# Reading a nanobody interface on a Chryseobacterium nuclease, one mutation at a time

The surface this nanobody covers is a patch of helices and loops, running out to the end of the chain, on a Chryseobacterium protein from an AHH-containing nuclease family of the HNH/ENDO VII superfamily. The target sequence may represent just one domain.

The target: MAKEFEQAHHLIPIELITNQKVGEFIRKAINGGFEFNGKINAKWLKQFSSKFEHLKDGVHASHPQYTNRVVDFIENTVKTELGKSLSQVSKQEAKEVLEIVSQSLDEIITVNKNMKINDIIF

The starting nanobody (VHH), 115 residues long: QVQLVESGGGLVQAGGSLRLSCAASGFTSDFVIMYWYRQAPGKEREWVAAIRTGNDRIEYADSVKGRFTISRDNAKNTVYLQMNSLKPEDTAVYYCYVHRRGGYWGQGTQVTVSA

Predicted structure:
């Protein structure tokens, strides 16, 4: 129990709120009602599998490859779902896109539970 | 509806080769990643390789680098896995997977590598 202590992690990392490419979009989504600190954007690690022991703990852990892939994933999701650029979406659309992104990341991490977070491809 | 169909599995001696195919239908191939996973008896499913259809970005699990090659044919909406220098530990059911608003798996194709 104590040696496998778990923390909730942001599926969309907190450092992206100020990211040059997607930060404005994420802040727009939050203003549209996206619960960035809510359950939709949280995943408990190590509690579900010892295979996630390679994932970094806490909201301050470094996972630069994962974070960069999330940036691309947000942009691609806007294009795939809406056919728009990030700047063209409404607050409600931005909220909905981030909900899709969070749910997708949750599923993808679960499917790849035996991998380090930076190694998961998406 | 998304469908993935794997083929090309079989029995092969160690050191041999097989080529798997994953034929996909039911989605447009504008921007997706198609994955190969495998599951050996009594083990959890593990990732093997991935290819992004838009720019052919390719990644491999360390255990297969240099032996396996993933490729695609967008005209046929098909992804291939060329498996060379096969080892008994490569024995598994091989699955194709795509994530697009949810995860979709193929039925799997059995690969058996005899010593």
């Amino acid at each position: 129990m104590a040696k496998e202590f778990e923390q909730a992690h942001h599926l969309i990392p907190i450092e992206l709120i100020t990211n040059q490419k997607v930060g404005e979009f994420i802040r727009k989504a939050i203003n549209g009602g996206f619960e960035f600190n809510g359950k939709i954007n949280a995943k408990w690690l190590k509690q579900f599998s010892s295979k996630f022991e390679h994932l970094k703990d806490g909201v301050h852990a470094s996972h630069p490859q994962y974070t960069n892939r999330v940036v691309d994933f947000i942009e691609n999701t806007v294009k795939t779902e809406l056919g728009k650029s990030l700047s063209q979406v409404s607050k409600q659309e931005a909220k909905e896109v981030l909900e899709i992104v969070s749910q997708s990341l949750d599923e993808i991490i679960t499917v790849n539970k035996n991998m380090k977070i930076n190694d998961i491809i998406f | 509806q998304v469908q993935l169909v794997e083929s090309g599995g079989g029995l092969v001696q160690a050191g041999g080769s097989l080529r798997l195919s994953c034929a996909a239908s039911g989605f447009t191939s504008d921007f997706v990643i198609m994955y190969w996973y495998r599951q050996a008896p009594g083990k959890e499913r593990e990732w093997v390789a991935a290819i992004r259809t838009g720019n052919d970005r390719i990644e491999y699990a360390d255990s297969v680098k240099g032996r396996f090659t993933i490729s695609r044919d967008n005209a046929k909406n098909t992804v291939y896995l060329q498996m060379n220098s096969l080892k008994p530990e490569d024995t598994a059911v091989y699955y194709c997977y795509v994530h697009r608003r949810g995860g979709y798996w193929g039925q799997g194709t059995q690969v058996t590598v005899s010593a």

Residues are numbered sequentially along each chain, without an antibody numbering scheme. Every mutation is made in the nanobody, on the best design so far, called the baseline. All structures and outcomes here come from computer prediction, with nothing measured in the lab.

## 1. Position 54 in CDR2

What verdict would you give G to V at position 54? Favourable: predicted binding goes up. Glycine has no steady contact with the target, whereas valine packs on the target's N76, and that added surface plausibly explains the gain. Elsewhere, the binder's H99 switches its hydrogen bond from the target's E107 to S104, and the binder's R52 comes near the like-charged target residue R69. This design becomes the baseline.

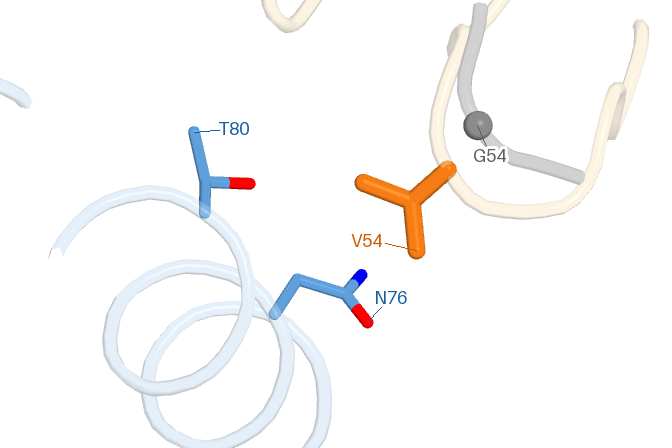
G to V at position 54 near the target's N76 and T80, with the old binder laid onto the new pose, the old side chain gray, the new one orange and target residues blue. Each close-up shows one of several predicted models, with close polar atoms joined by dashes; the text counts only contacts that most of the models share.

## 2. Position 97 in CDR3

Would you agree that Y to F at position 97 makes a better binder? The prediction disagrees: it binds worse. Tyrosine only grazes the target's V111, and phenylalanine, lacking the hydroxyl, has no steady contact. The binder's R57 gains a salt bridge to the target's D72, so the contacts offer little explanation for the drop. Y97 stays.

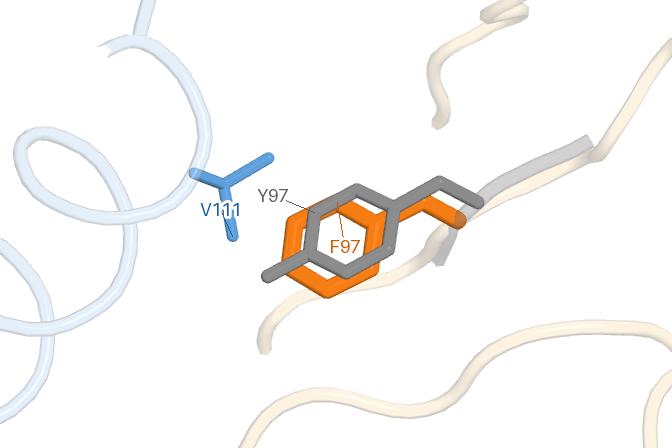
Y to F at position 97, with the target's V111.

## 3. Position 101 in CDR3

Is R to G at position 101 an improvement over the baseline? No, it is predicted to be a large step backward. Arginine lies against the target's E81 and forms a salt bridge with it. Glycine removes both charge and reach, and the complex can no longer be modelled with confidence. R101 stays.

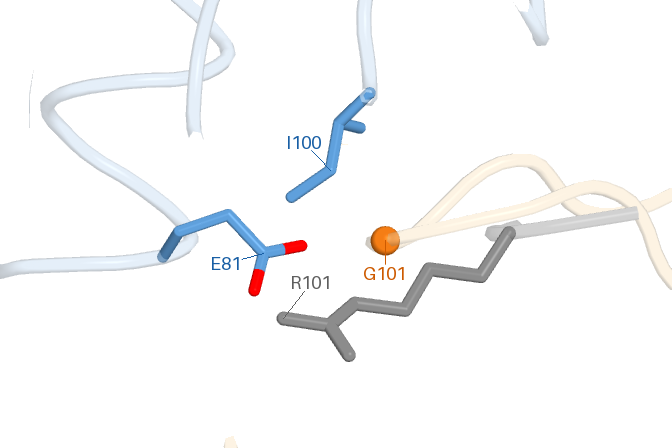
R to G at position 101, with the target's E81 and I100.

## 4. Position 101 in CDR3

How would you judge R to F at position 101? Strongly unfavourable: expected binding falls a long way. Phenylalanine offers bulk but cannot make arginine's salt bridge to the target's E81, and again no reliable pose emerges. Since a tiny residue and a large neutral one both fare badly, the positive charge probably matters. The baseline stands.

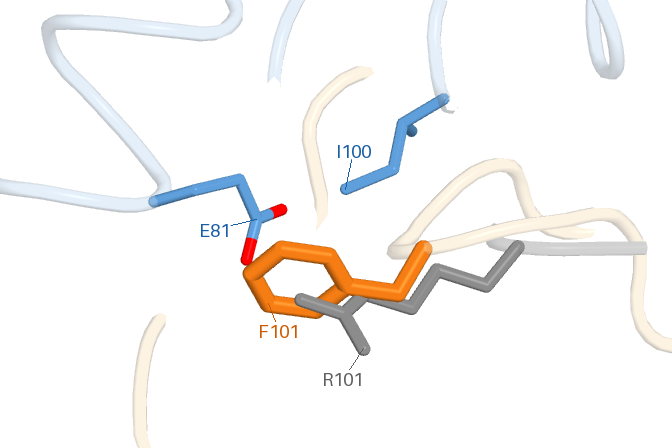
R to F at position 101, with the target's E81 and I100.

## 5. Position 103 in CDR3

Suppose someone says G to K at position 103 beats the baseline. Do you agree? Disagree: it is predicted to bind far worse. Glycine hydrogen-bonds through its backbone to the target's E107. Lysine might seem a natural partner for that acid, but the model cannot settle on a placement, perhaps because a long side chain has no room. G103 stays.

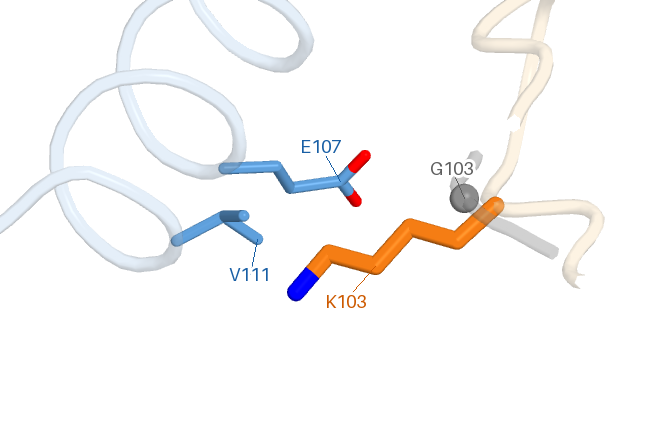
G to K at position 103, with the target's E107 and V111.

## 6. Position 35 in CDR1

Does Y to R at position 35 improve on the baseline? No, computed binding drops sharply. Tyrosine both packs on the target's I121 and hydrogen-bonds to its backbone. With arginine, the binding pose becomes uncertain. A flexible, charged chain is probably a poor substitute for a ring that holds its hydrogen-bonding group in place beside a hydrophobic residue. Y35 stays.

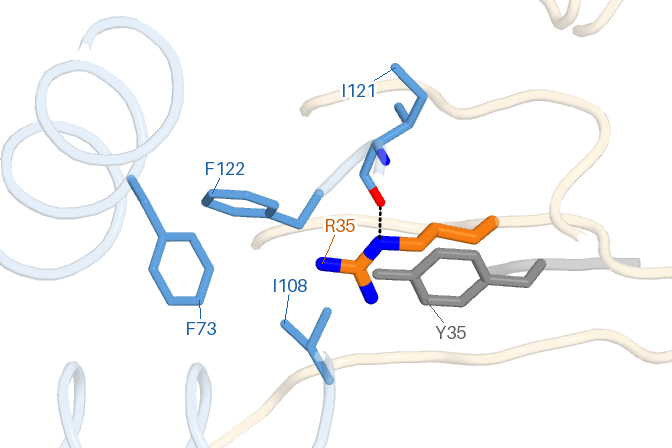
Y to R at position 35, with the target's F73, I108, I121 and F122.

## 7. Position 52 in CDR2

What is your verdict on R to G at position 52? Unfavourable: modelled binding goes down. Arginine packs on the target's last residue, F122, and hydrogen-bonds to its backbone, while glycine makes no lasting contact. The binder's R57 now packs on the target's R69. The hold on F122 apparently outweighs any repulsion between R52 and R69, and the arginine is kept.

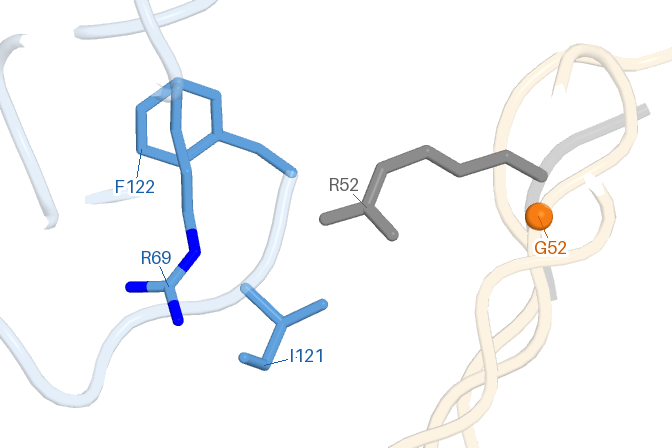
R to G at position 52, with the target's R69, I121 and F122.

## 8. Position 103 in CDR3

Agree or disagree: does G to A at position 103 give a better binder? Disagree; the prediction is worse. Glycine's backbone hydrogen bond to the target's E107 gives way to a glancing touch. With both lysine and a mere methyl group disfavoured, this spot seems to need glycine's small size or backbone freedom. The baseline is unchanged.

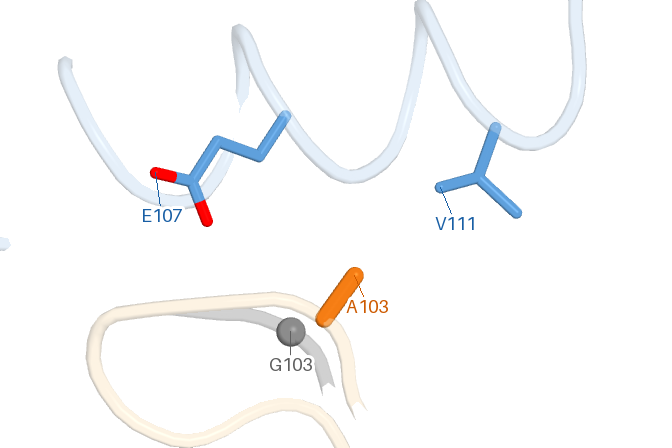
G to A at position 103, with the target's E107 and V111.

## 9. Position 59 in CDR2

Is E to Q at position 59 an improvement? No, it is a predicted step backward. Glutamine packs on the target's I121 just as glutamate does, but contacts shift around it. The binder's W47 leaves I121, V54 leaves the target's N76, and R52 moves away from the target's R69, while the binder's F31 picks up the target's T80. The charge may help set how the nanobody sits, and E59 stays.

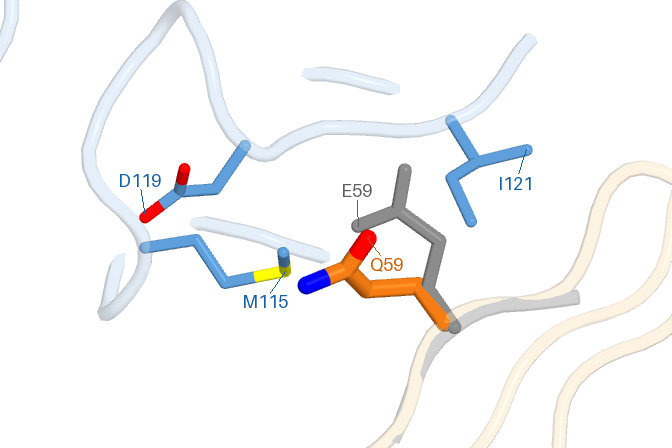
E to Q at position 59, with the target's M115, D119 and I121 and the old binder laid onto the new pose.

## 10. Position 33 in CDR1

How would you rate I to T at position 33? Unfavourable: predicted binding declines. Both residues pack on the target's F122, and the binder's F31 even gains contact with the target's N76 and K79. Threonine is smaller and more polar, though, so it probably makes a poorer neighbour for an aromatic ring. The mutation is dropped.

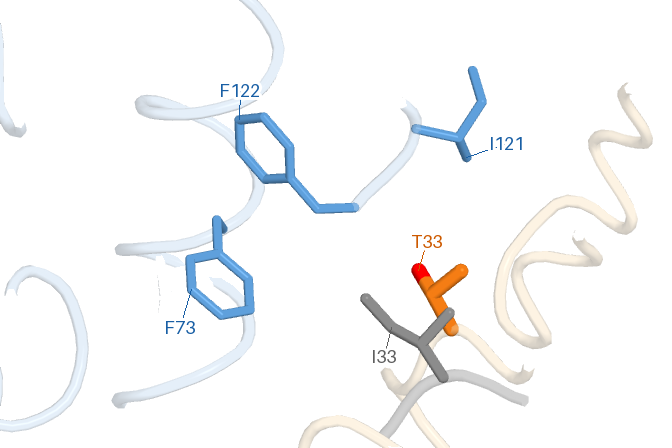
I to T at position 33, with the target's F73, I121 and F122.

## 11. Position 33 in CDR1

Would you back the claim that I to D at position 33 betters the baseline? The model does not: it predicts weaker binding. Aspartate gives up isoleucine's packing on the target's F122 and only brushes F73 and N76. The binder's Y35 loses its hydrogen bond to the target's I121, and W47 loses the target's M115.

New contacts form, from the binder's Y35, R57 and H99 to the target's F122, D72 and F73 respectively, but they do not appear to offset placing a charge in a hydrophobic spot. The baseline holds.

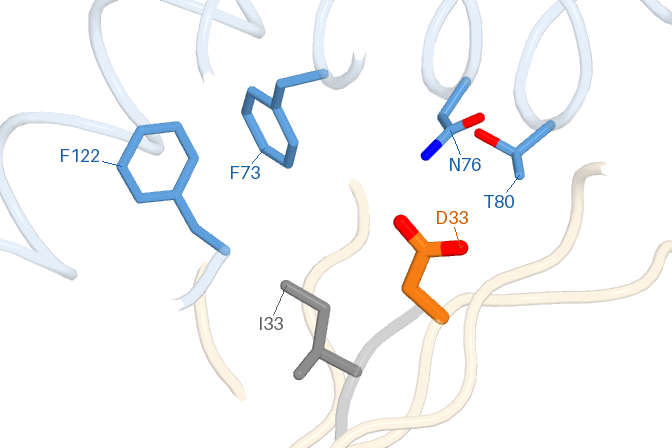
I to D at position 33, with the target's F73, N76, T80 and F122.

## 12. Position 57 in CDR2

Does R to N at position 57 improve binding? No, it is predicted to be on par. Arginine makes only fleeting contact with the target's D72, and asparagine has no steady partner, so there seems to be little to lose. The baseline keeps R57.

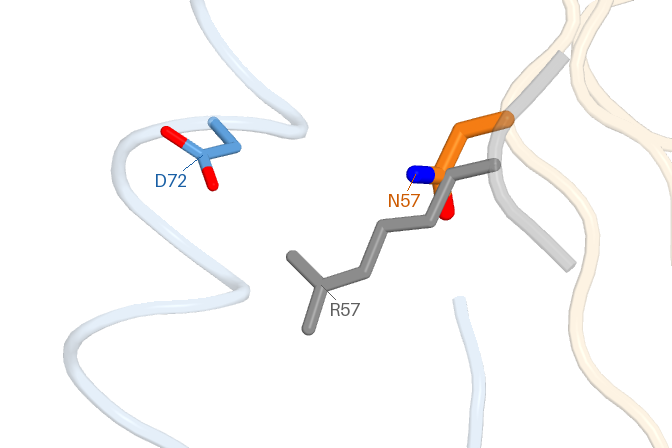
R to N at position 57, with the target's D72.

## 13. Position 35 in CDR1

What verdict does Y to F at position 35 earn? Unfavourable: computed binding goes down. The ring still packs on the target's I121, but without the hydroxyl the hydrogen bond to its backbone is gone. Phenylalanine costs less than arginine does, which suggests that ring and hydroxyl both contribute. Y35 stays.

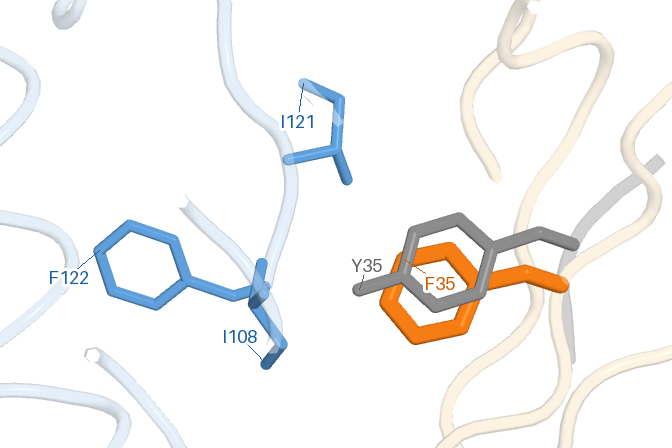
Y to F at position 35, with the target's I108, I121 and F122.

## 14. Position 59 in CDR2

Do you agree that E to L at position 59 makes a stronger binder? Disagree: it is expected to bind worse. Leucine keeps glutamate's packing on the target's I121 and adds D119. As with glutamine, however, the binder's W47, V54 and R52 part from the target's I121, N76 and R69. Extra local packing does not seem to make up for the lost glutamate, which is retained.

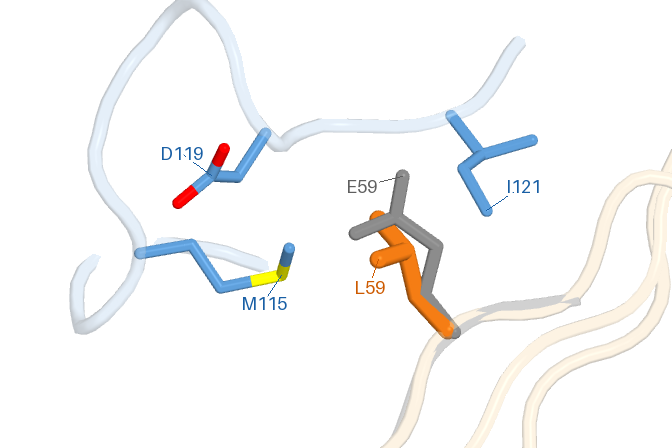
E to L at position 59, with the target's M115, D119 and I121 and the old binder laid onto the new pose.

## 15. Position 99 in CDR3

Is H to W at position 99 a step forward? No, the prediction is much worse. Histidine packs against the target's S104, in a helix, and hydrogen-bonds to it. Tryptophan leaves the model without a trustworthy pose, possibly because its double ring is too large for the space. H99 stays.

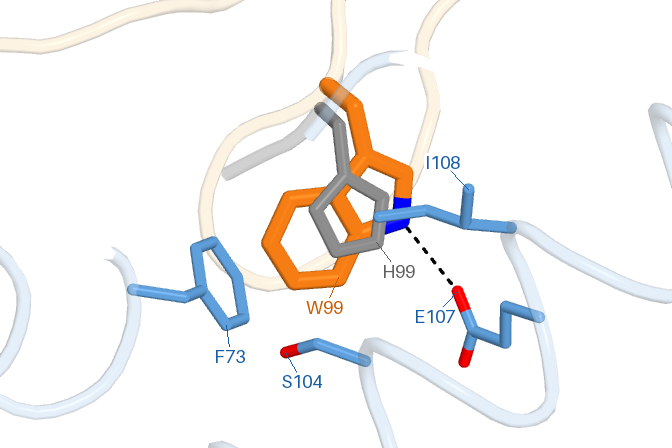
H to W at position 99, with the target's F73, S104, E107 and I108.

## 16. Position 102 in CDR3

How would you call G to R at position 102? Favourable: predicted binding rises. Glycine and arginine alike only skim the target's E107, so the contacts do not explain the gain. A positive charge near that acid may help at longer range, but no salt bridge appears. R102 joins V54 in the baseline.

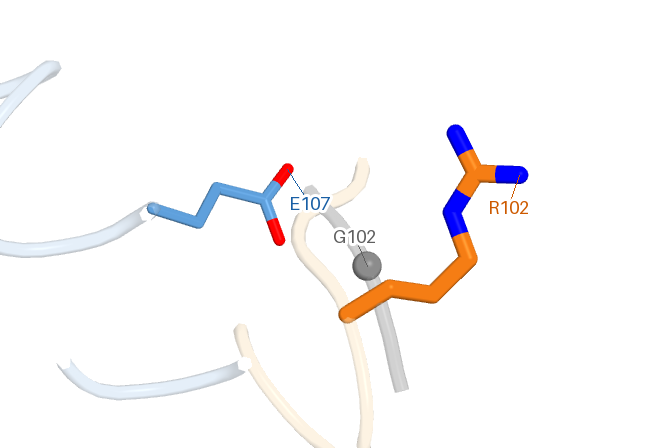
G to R at position 102, with the target's E107.

## 17. Position 33 in CDR1

Would you agree that I to L at position 33 gives a better binder? Agree: it is predicted to bind better. In the current baseline, isoleucine packs on the target's I121 and F122, whereas leucine packs on I108 and F122. The binder's R52 gains packing on F122, and Y37 loses the target's V111.

Unlike threonine and aspartate, leucine keeps the position large and hydrophobic, and its different branching may fit better between the helix and the chain's end. L33 is carried forward.

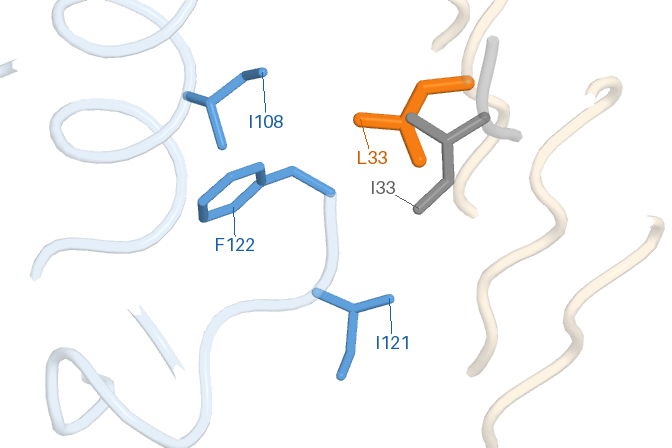
I to L at position 33, with the target's I108, I121 and F122.

## 18. Position 59 in CDR2

Is E to I at position 59 an improvement over the baseline? No, modelled binding weakens. Isoleucine packs on the target's I121 as glutamate does, and the binder's Y37 regains the target's V111, so the contacts do not account for the decline. Glutamine, leucine and isoleucine all remove a negative charge, which may be the common cause, although no salt bridge to the target is seen. E59 stays.

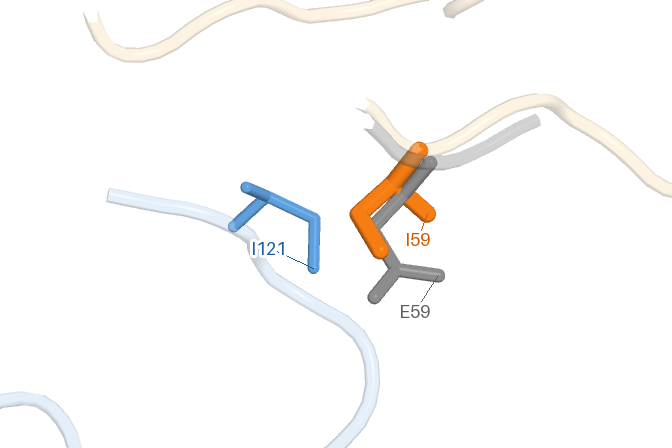
E to I at position 59, with the target's I121.

## 19. Position 31 in CDR1

What verdict would you give F to P at position 31? Neutral: predicted binding is flat. Neither residue holds a steady contact with the target, which probably explains why such a different side chain is tolerated. The baseline keeps F31.

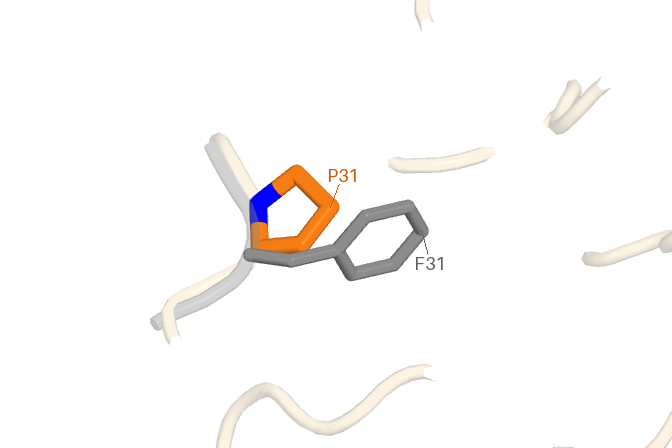
F to P at position 31, with no target residue close enough to be drawn.

## What the predictions favor

The best design carries G to V at position 54, G to R at position 102 and I to L at position 33. It is predicted to bind far better than the starting nanobody, and its modelled interface is moderately confident.

Its sequence: QVQLVESGGGLVQAGGSLRLSCAASGFTSDFVLMYWYRQAPGKEREWVAAIRTVNDRIEYADSVKGRFTISRDNAKNTVYLQMNSLKPEDTAVYYCYVHRRRGYWGQGTQVTVSA

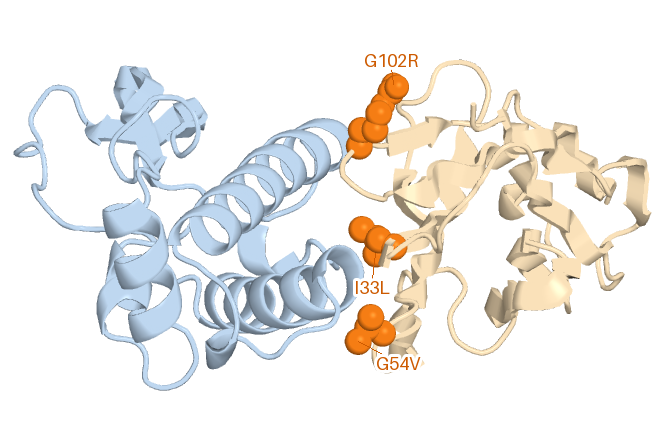
The whole final complex, with the target pale blue, the binder pale orange and the side chains that differ from the start as orange spheres.

Around the target's I121 and F122, the predictions favor hydrophobic packing combined with hydrogen bonds to the backbone. On the binder, that means tyrosine at 35, arginine at 52 and leucine at 33, which also reaches the target's I108. Glutamate is preferred at 59, for reasons the contacts leave unclear.

Along the target's helices, they favor valine at binder position 54 against N76, arginine at 101 paired with E81, histidine at 99 against S104, and glycine at 103 for its backbone bond to E107. Arginine also beats glycine at 102. The binder's R100 meets the target's T80 and E81, and framework residues Y37, W47 and W105 cover N112, M115 and V111, though none of these is tested by mutation.

The changes to avoid are polar or charged residues at 33, loss of the ring or hydroxyl at 35, loss of the charged side chains at 52, 59 or 101, phenylalanine at 97, and added bulk at 99 or 103. Positions 31 and 57 each tolerate the one substitution tried and look like the freest to vary.